# Mutations at the interface of a minibinder and an ArsR-type domain

A cysteine near the start of a helix, the second in a cysteine-proline-cysteine motif, marked the binding site on the target, an HTH arsR-type domain-containing protein. The binder was a helical minibinder of 75 residues. All structures and outcomes were computed rather than measured, and real binding may differ.

Target sequence: MEGNSCIRLYADQAQIMACKSKLKAAEKAFASLSAVLSLAGNEVRLKILYLLEEEKELCPCDLSDILGMTIPAISQHLKKLKDGGIVQTQKDGQTVFYSLVKELLPIVKPFFTHINSETFKTEVT

Starting binder sequence: GSSSDDDDAEEWFQTALAVADEYLEDGLITAAQKAAMISAVEEMVEGGEDYGNPANVMASLYLELMDDDEFDDDS

Folding the sequences together gives this model.
């Protein structure tokens, strides 16, 4: 009996079930990574993360001056990044400095690598 | 001259007030929260403390309002 109504000779339910199992096992990782990518996928926040990786830590006044944005606008983005666990804070006197959470560097560094590769990329003839 | 501490403190305070107004206009704080931030800055000035950029101080106070221990629940 040729029950193969599908012409894919190597499509099998074991492979499909294994893929479903992998997705289920990684369900929390997909949710958390998706949240990080959503926050980093905003142009202003991506620039903030890029600057923090480069300079290690910055205060809101630094970011306001660099990005040409008001302090409240910067604060709004910084709060989103902090609430998402992407940046951390350290208070020095009455000034809060922001830096990247080290555990998330592997996730965000590929974005910075791509950005930097575009700035020195030349066309291949 | 009048490069006195009084002129510097007044300029510092007026800058802090302007930043607080910006937070309110952007809808990021309530009027009560603005008053709390201003009260905190008044205490700093009365205490004779001199902190760097008033915009950074206001941003720090904003963060403290949003991260108060009473909101220390992570759902």
């Amino acid at each position: 009996m040729e029950g193969n109504s599908c012409i894919r000779l190597y499509a099998d339910q074991a492979q499909i079930m294994a893929c479903k199992s992998k997705l289920k096992a990684a369900e929390k990782a997909f949710a958390s990574l998706s949240a990080v990518l959503s926050l980093a996928g905003n142009e202003v926040r991506l620039k903030i993360l890029y600057l923090l990786e480069e300079e290690k830590e910055l205060c809101p006044c630094d970011l306001s001056d660099i990005l040409g944005m008001t302090i409240p606008a910067i604060s709004q983005h910084l709060k989103k990044l902090k609430d998402g666990g992407i940046v951390q804070t350290q208070k020095d006197g009455q000034t809060v400095f922001y830096s990247l959470v080290k555990e998330l560097l592997p996730i965000v560094k590929p974005f910075f690598t791509h950005i930097n590769s575009e700035t020195f990329k030349t066309e291949v003839t | 001259g009048s490069s006195s501490d009084d002129d510097d403190a007044e300029e510092w305070f007026q800058t802090a007030l302007a930043v607080a107004d910006e937070y309110l206009e952007d809808g990021l704080i309530t009027a009560a929260q603005k008053a709390a931030m201003i009260s905190a800055v008044e205490e700093m000035v009365e205490g004779g403390e001199d902190y760097g950029n008033p915009a950074n101080v206001m941003a720090s106070l904003y963060l403290e309002l949003m991260d108060d221990d009473e909101f220390d629940d992570d759902s």

In the starting model, binder helix 1 and the following loop lay against target I71, P72, S75 and Q76. Binder helix 3 ran from the target's C59-P60-C61 motif to its K79 and K82, while binder M44 and Y51 met target Q94. Each design added mutations to the running best, initially the starting binder.

## L63I

In the L63I variant, the predicted interaction with the target was weakened. In binder helix 3, L63 had packed against target K82 and V96. Isoleucine kept K82 but exchanged V96 for target K79 and Y98, while binder S60 gained packing and a backbone hydrogen bond at V96. The β-branched side chain may have fitted less well in this setting, although the contacts showed no obvious deficit.

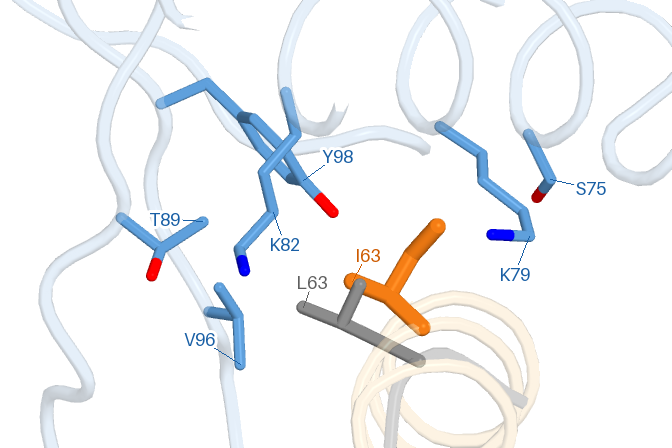
L63I with target K79, K82, V96 and Y98, with the old side chain in gray, the new one in orange and target residues in blue. In every panel, a dashed line is a polar contact in that particular model; only those that persist from model to model count as bonds in the text.

## L28F+Y62N

For binding to the target, L28F+Y62N was predicted to be strongly detrimental. Binder loop residue L28 had rested on target P72 and Q76, and binder Y62, in helix 3, on target S75. The variant could not be placed reliably, so its contacts were unknown. Crowding by phenylalanine or loss of the tyrosine ring could have been responsible.

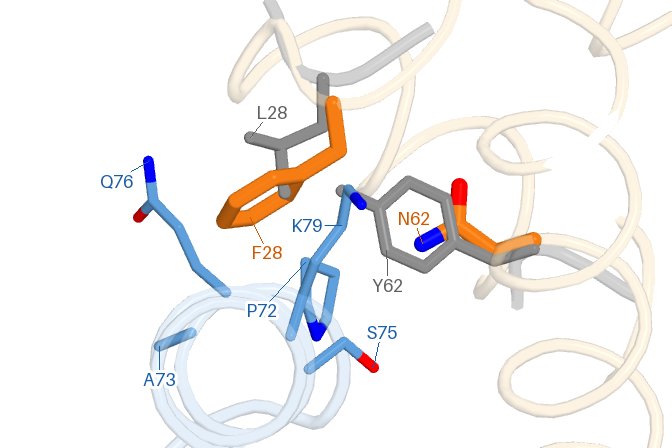
L28F+Y62N laid onto the earlier design's pose, near target P72, S75 and Q76.

## L28K

The L28K variant seemed, by prediction, to bind much less strongly than the running best. No dependable binding mode emerged. Because this mutation stood alone, it implicated binder position 28 directly: a flexible, charged lysine was probably a poor substitute for leucine against the nonpolar ring of target P72.

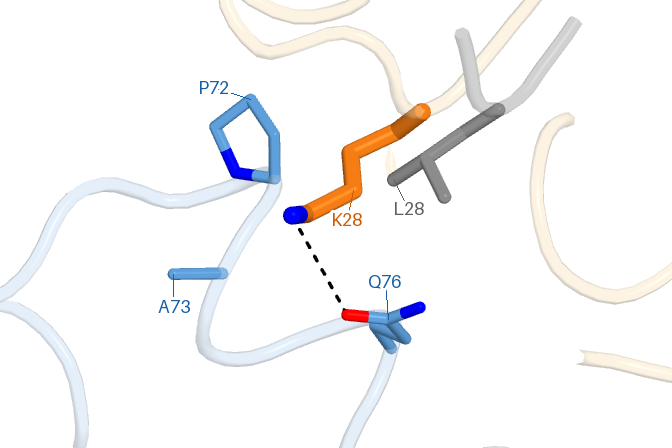
L28K with target P72, A73 and Q76.

## E22R+V57I

The E22R+V57I variant was predicted to associate far less readily than the running best. Binder E22, in helix 1, had lain against target P72, whereas binder V57, in helix 3, had only grazed target Q94. The new complex was too uncertain to interpret. Charge reversal was the larger chemical change, but its effect could not be separated from that of the bulkier isoleucine.

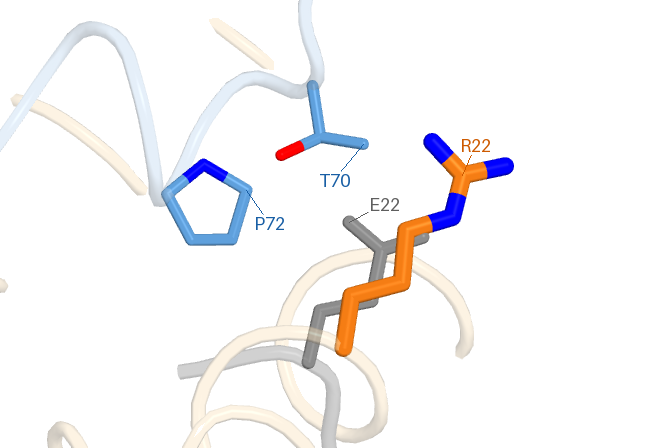
E22R with target T70 and P72.

## N56V+V57I+Y62L

Following N56V+V57I+Y62L, predicted binding was sharply reduced, and the binder had no well-defined placement. In binder helix 3, N56 had contacted target C59, C61 and T95 and formed a hydrogen bond with the C61 backbone. A valine side chain cannot make that bond, which offered one explanation. The added bulk at binder position 57 or the loss of the ring beside target S75 may also have contributed.

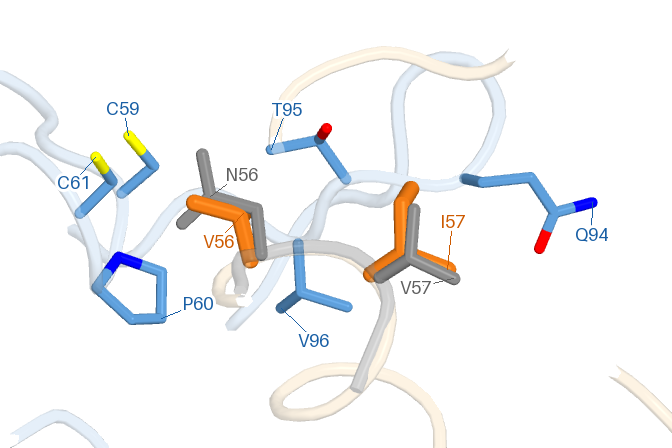
N56V+V57I laid onto the earlier design's pose, near target C59, C61, Q94 and T95.

## L63I+D67I

In the L63I+D67I variant, the modelled interaction was greatly weakened, and no reliable complex was obtained. Binder D67, in helix 3, had formed a salt bridge with target K82 while lying near the like charge of target D83. Isoleucine could neither pair with one nor repel the other. Since L63I alone had cost less, replacing the aspartate with a hydrophobic group in this charged patch probably added to the damage.

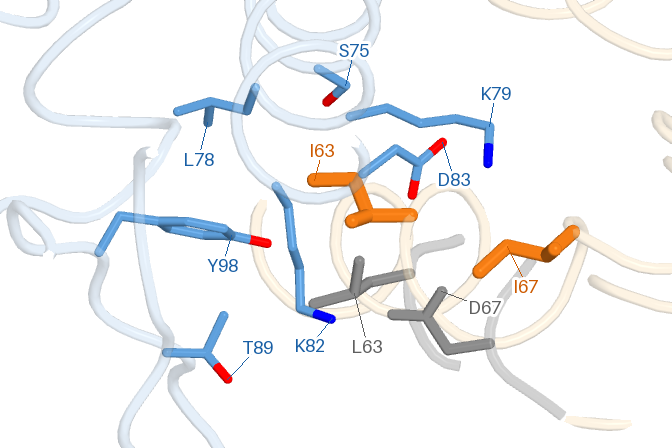
L63I+D67I with target K79, K82, D83 and Y98.

## A59V+E64I+D67E

For predicted binding, A59V+E64I+D67E was detrimental. Within binder helix 3, V59 retained target P60 and added S75, but I64 lost the salt bridge to target K91. Binder E67 kept its charge yet only brushed target K82, and binder L63 lost its packing on target K82 and V96. These losses plausibly outweighed the valine's extra contact.

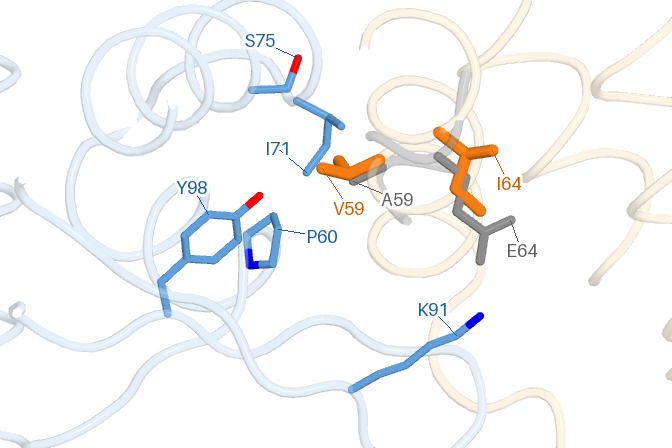
A59V+E64I with target P60, S75 and K91.

## Y62F

The Y62F variant appeared in the model to bind about as strongly as the running best. Phenylalanine lay against target S75 as tyrosine had, suggesting that the hydroxyl contributed little. The mutation was not retained.

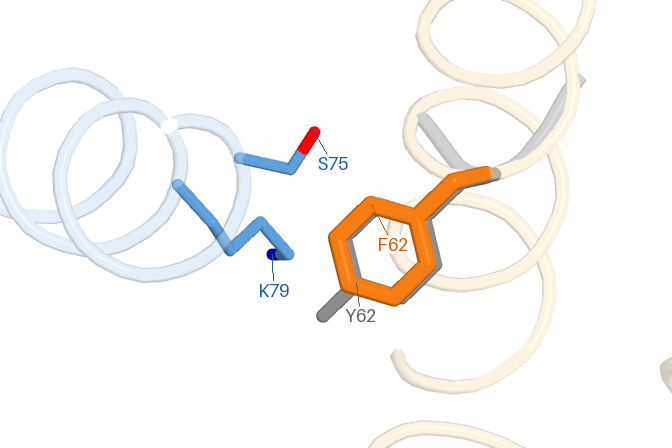
Y62F with target S75 and K79.

## A36V

The A36V variant was expected to associate about as readily as the running best. Neither alanine nor valine at this position in binder helix 2 made a persistent contact with the target, consistent with the neutral result. The starting binder remained the running best.

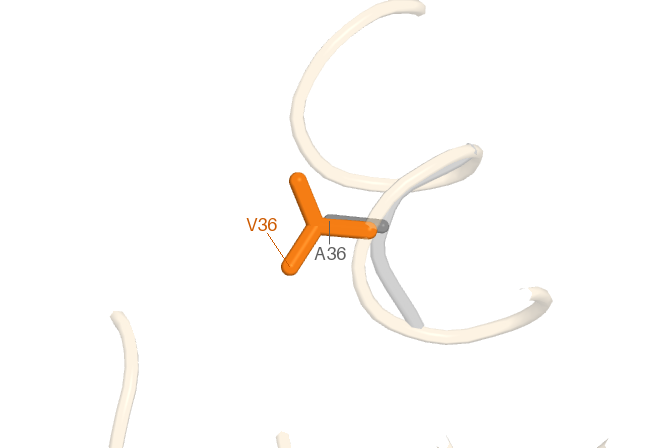
A36V, with no target residue close enough to be drawn.

## Y23E+N53A+A55D

Following Y23E+N53A+A55D, computed binding was greatly reduced. Binder Y23, in helix 1, had covered target I71, P72 and S75 and hydrogen-bonded to S75. Binder N53 had touched target C61, and binder A55 had touched target I71. The variant lacked a trustworthy placement. Introducing carboxylates beside the hydrophobic I71 was a plausible cause, though no single mutation could be blamed.

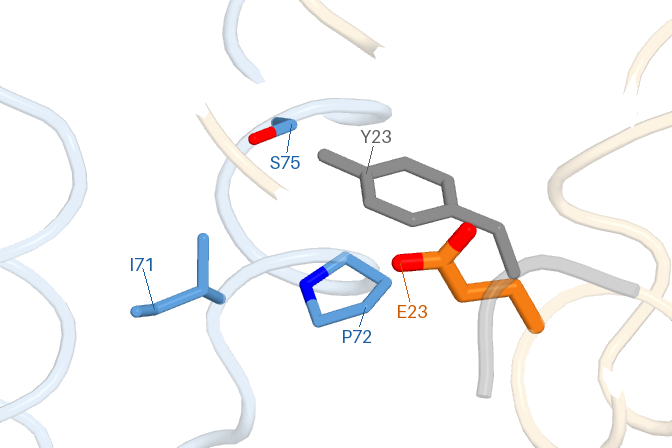
Y23E with target I71, P72 and S75.

## N53R

In the N53R variant, the predicted interaction was strengthened. Asparagine, in the loop before binder helix 3, had packed against target C61. Arginine preserved that contact and added a salt bridge to target D65. Its long, positively charged side chain probably helped by reaching the carboxylate while still lying along the cysteine. This design became the running best.

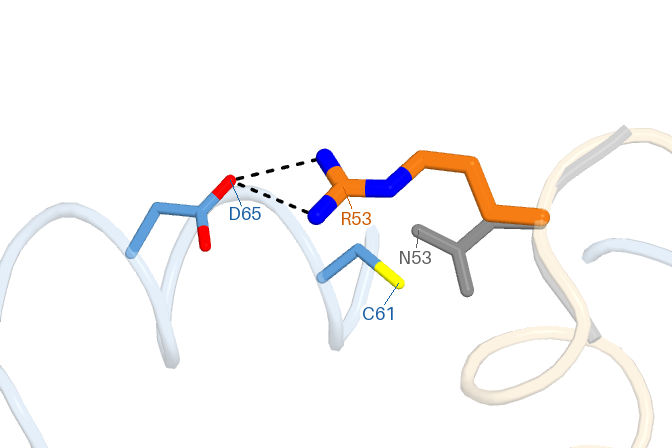
N53R with target C61 and D65.

## Y51G+A55G

For binding to the target, Y51G+A55G was predicted to be beneficial. Binder loop residue Y51 had packed against target Q94, whereas glycine only skimmed Q94 and T95. In binder helix 3, G55 replaced alanine's packing on target I71 with marginal contact to C61 and I71.

The diminished contacts did not explain the gain. Smaller, more flexible residues may have let the neighbouring backbone settle differently against the target. Both mutations were carried forward with N53R.

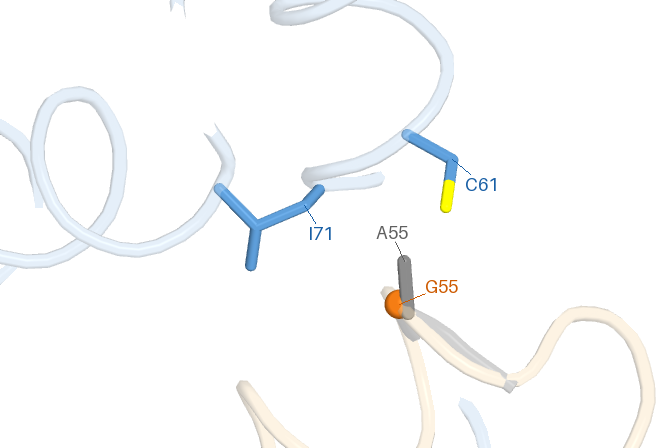
A55G with target C61 and I71.

## L28Q+R53Y+N56V

The L28Q+R53Y+N56V variant seemed, by computation, to bind far less strongly than the running best, and its position on the target was unresolved. Glutamine put a polar group where leucine had met target P72, tyrosine lacked the charge to pair with target D65, and valine lacked the amide that had bonded to the target C61 backbone. Any of these changes could have contributed.

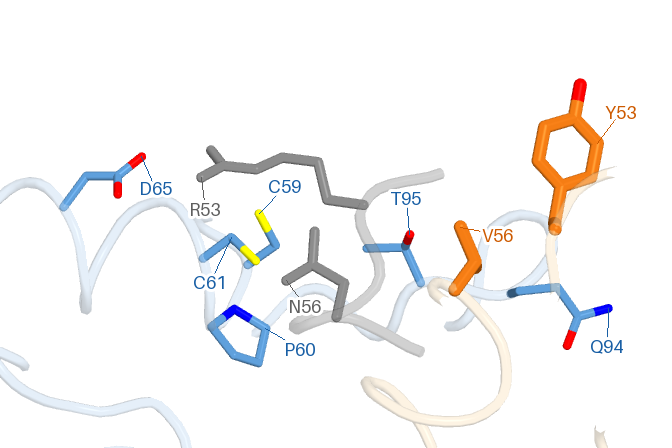
R53Y+N56V laid onto the earlier design's pose, near target C59, C61, D65 and T95.

## Y23F+E49L+L63I

The Y23F+E49L+L63I variant was predicted to associate more readily than the running best. Binder F23 still covered target I71, P72 and S75 without the hydrogen bond to S75, suggesting that the ring was sufficient. In the loop after binder helix 2, L49 gave up glutamate's hydrogen bond to target Q94 and hardly touched it. However, the backbones of binder G48 and D50 now bonded to Q94, and D50 also bonded to that residue's backbone.

Binder I63 contacted target K79 where leucine had contacted K82, and binder E64 lost its salt bridge to target K91. The new loop hydrogen bonds may have driven the gain, but no mutation could be credited individually. L63I, unfavorable alone in the starting binder, was perhaps offset or better accommodated here. All three mutations were carried forward.

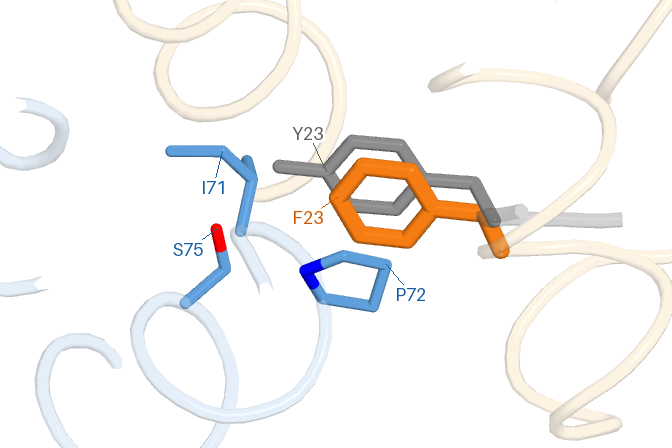
Y23F with target I71, P72 and S75.

## V19L+S60E+E70R

Following V19L+S60E+E70R, predicted binding was essentially unaltered. In binder helix 1, L19 met target I71 as valine had. In helix 3, S60 had made only glancing contact with target V96, whereas glutamate packed against it and formed a salt bridge with target K91. Binder loop position 70 had no lasting target contact before or after. The cost of desolvating and ordering the new charge pair may have cancelled its benefit, and the mutations were not kept.

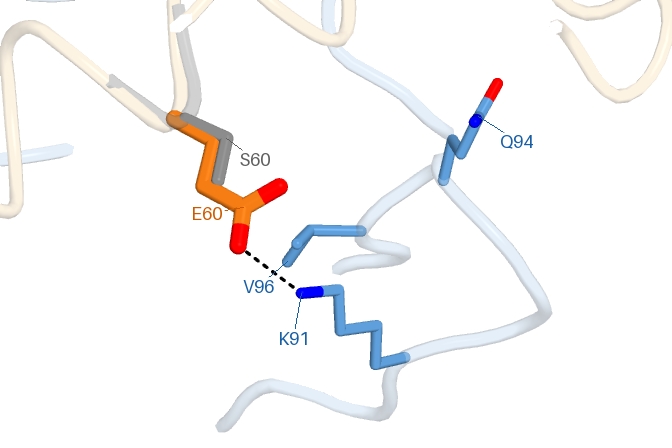
S60E with target K91, Q94 and V96.

## G1S

In the G1S variant, the modelled interaction was preserved. The binder's N-terminal residue did not steadily engage the target as either glycine or serine, so the added hydroxyl had no evident partner there. The running best was unchanged.

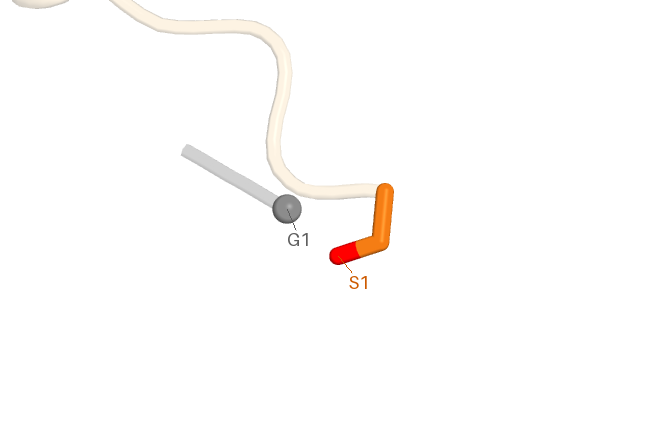
G1S, with no target residue near enough to be shown.

## D50L+N56F

For computed binding, D50L+N56F was severely detrimental, leaving no credible arrangement of the complex. Leucine could not reproduce the side-chain hydrogen bond from binder D50 to the target Q94 backbone. Phenylalanine likewise could not bond to the target C61 backbone and may have been too large for the space beside target C59 and T95. The two effects were not separated.

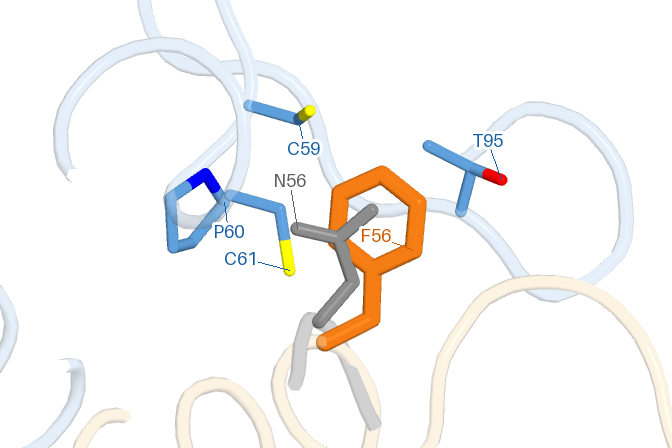
N56F with target C59, P60, C61 and T95.

## L28F+N56L

The L28F+N56L variant appeared, in the prediction, to bind much less strongly than the running best, and its contacts could not be assigned. Leucine at binder position 56 roughly matched asparagine in size but lacked its hydrogen-bonding amide. Phenylalanine at binder position 28 may also have fitted poorly against target P72 and Q76, so the loss could not be attributed to N56L alone.

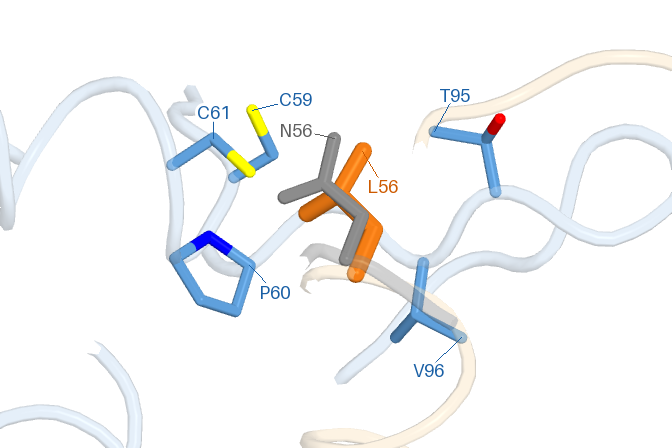
N56L with target C59, P60, C61 and T95.

## The final design and what the predictions favored

The best design overall was Y23F+E49L+Y51G+N53R+A55G+L63I. It was predicted to bind far better than the starting binder, and its interface was modelled with confidence.

Final binder sequence: GSSSDDDDAEEWFQTALAVADEFLEDGLITAAQKAAMISAVEEMVEGGLDGGRPGNVMASLYIELMDDDEFDDDS

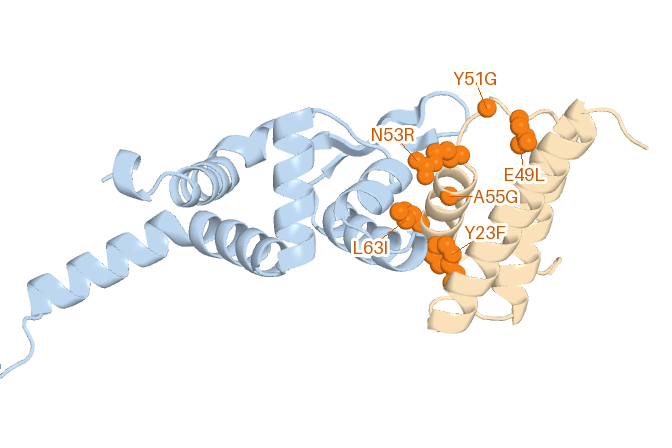
The whole final complex, with the target in pale blue, the binder in pale orange and side chains that differ from the start as orange spheres.

Around target I71, P72 and S75, the predictions favored largely nonpolar packing: an aliphatic residue at binder position 19, leucine at 28 and aromatic rings at 23 and 62, with binder E22 also resting on P72. Either ring could do without its hydroxyl. At the cysteine motif, they favored binder N56 for its bond to the target C61 backbone and binder R53 for its salt bridge to target D65. Every design replacing N56 fared far worse, although each also carried other mutations.

Near target Q94, the favored arrangement combined packing by binder M44 with hydrogen bonds from binder G48 and D50, and glycines at binder positions 51 and 55 were beneficial as a pair. Along binder helix 3, A59 met target P60, I63 and M66 lay against target K79, and D67 paired with target K79 and K82.

The predictions argued directly against lysine at binder position 28. With less certainty, because the mutations came in combinations, they also disfavored phenylalanine at 28, arginine at 22, acidic residues at 23 and 55, and hydrophobic replacements for binder D50, N56 or D67.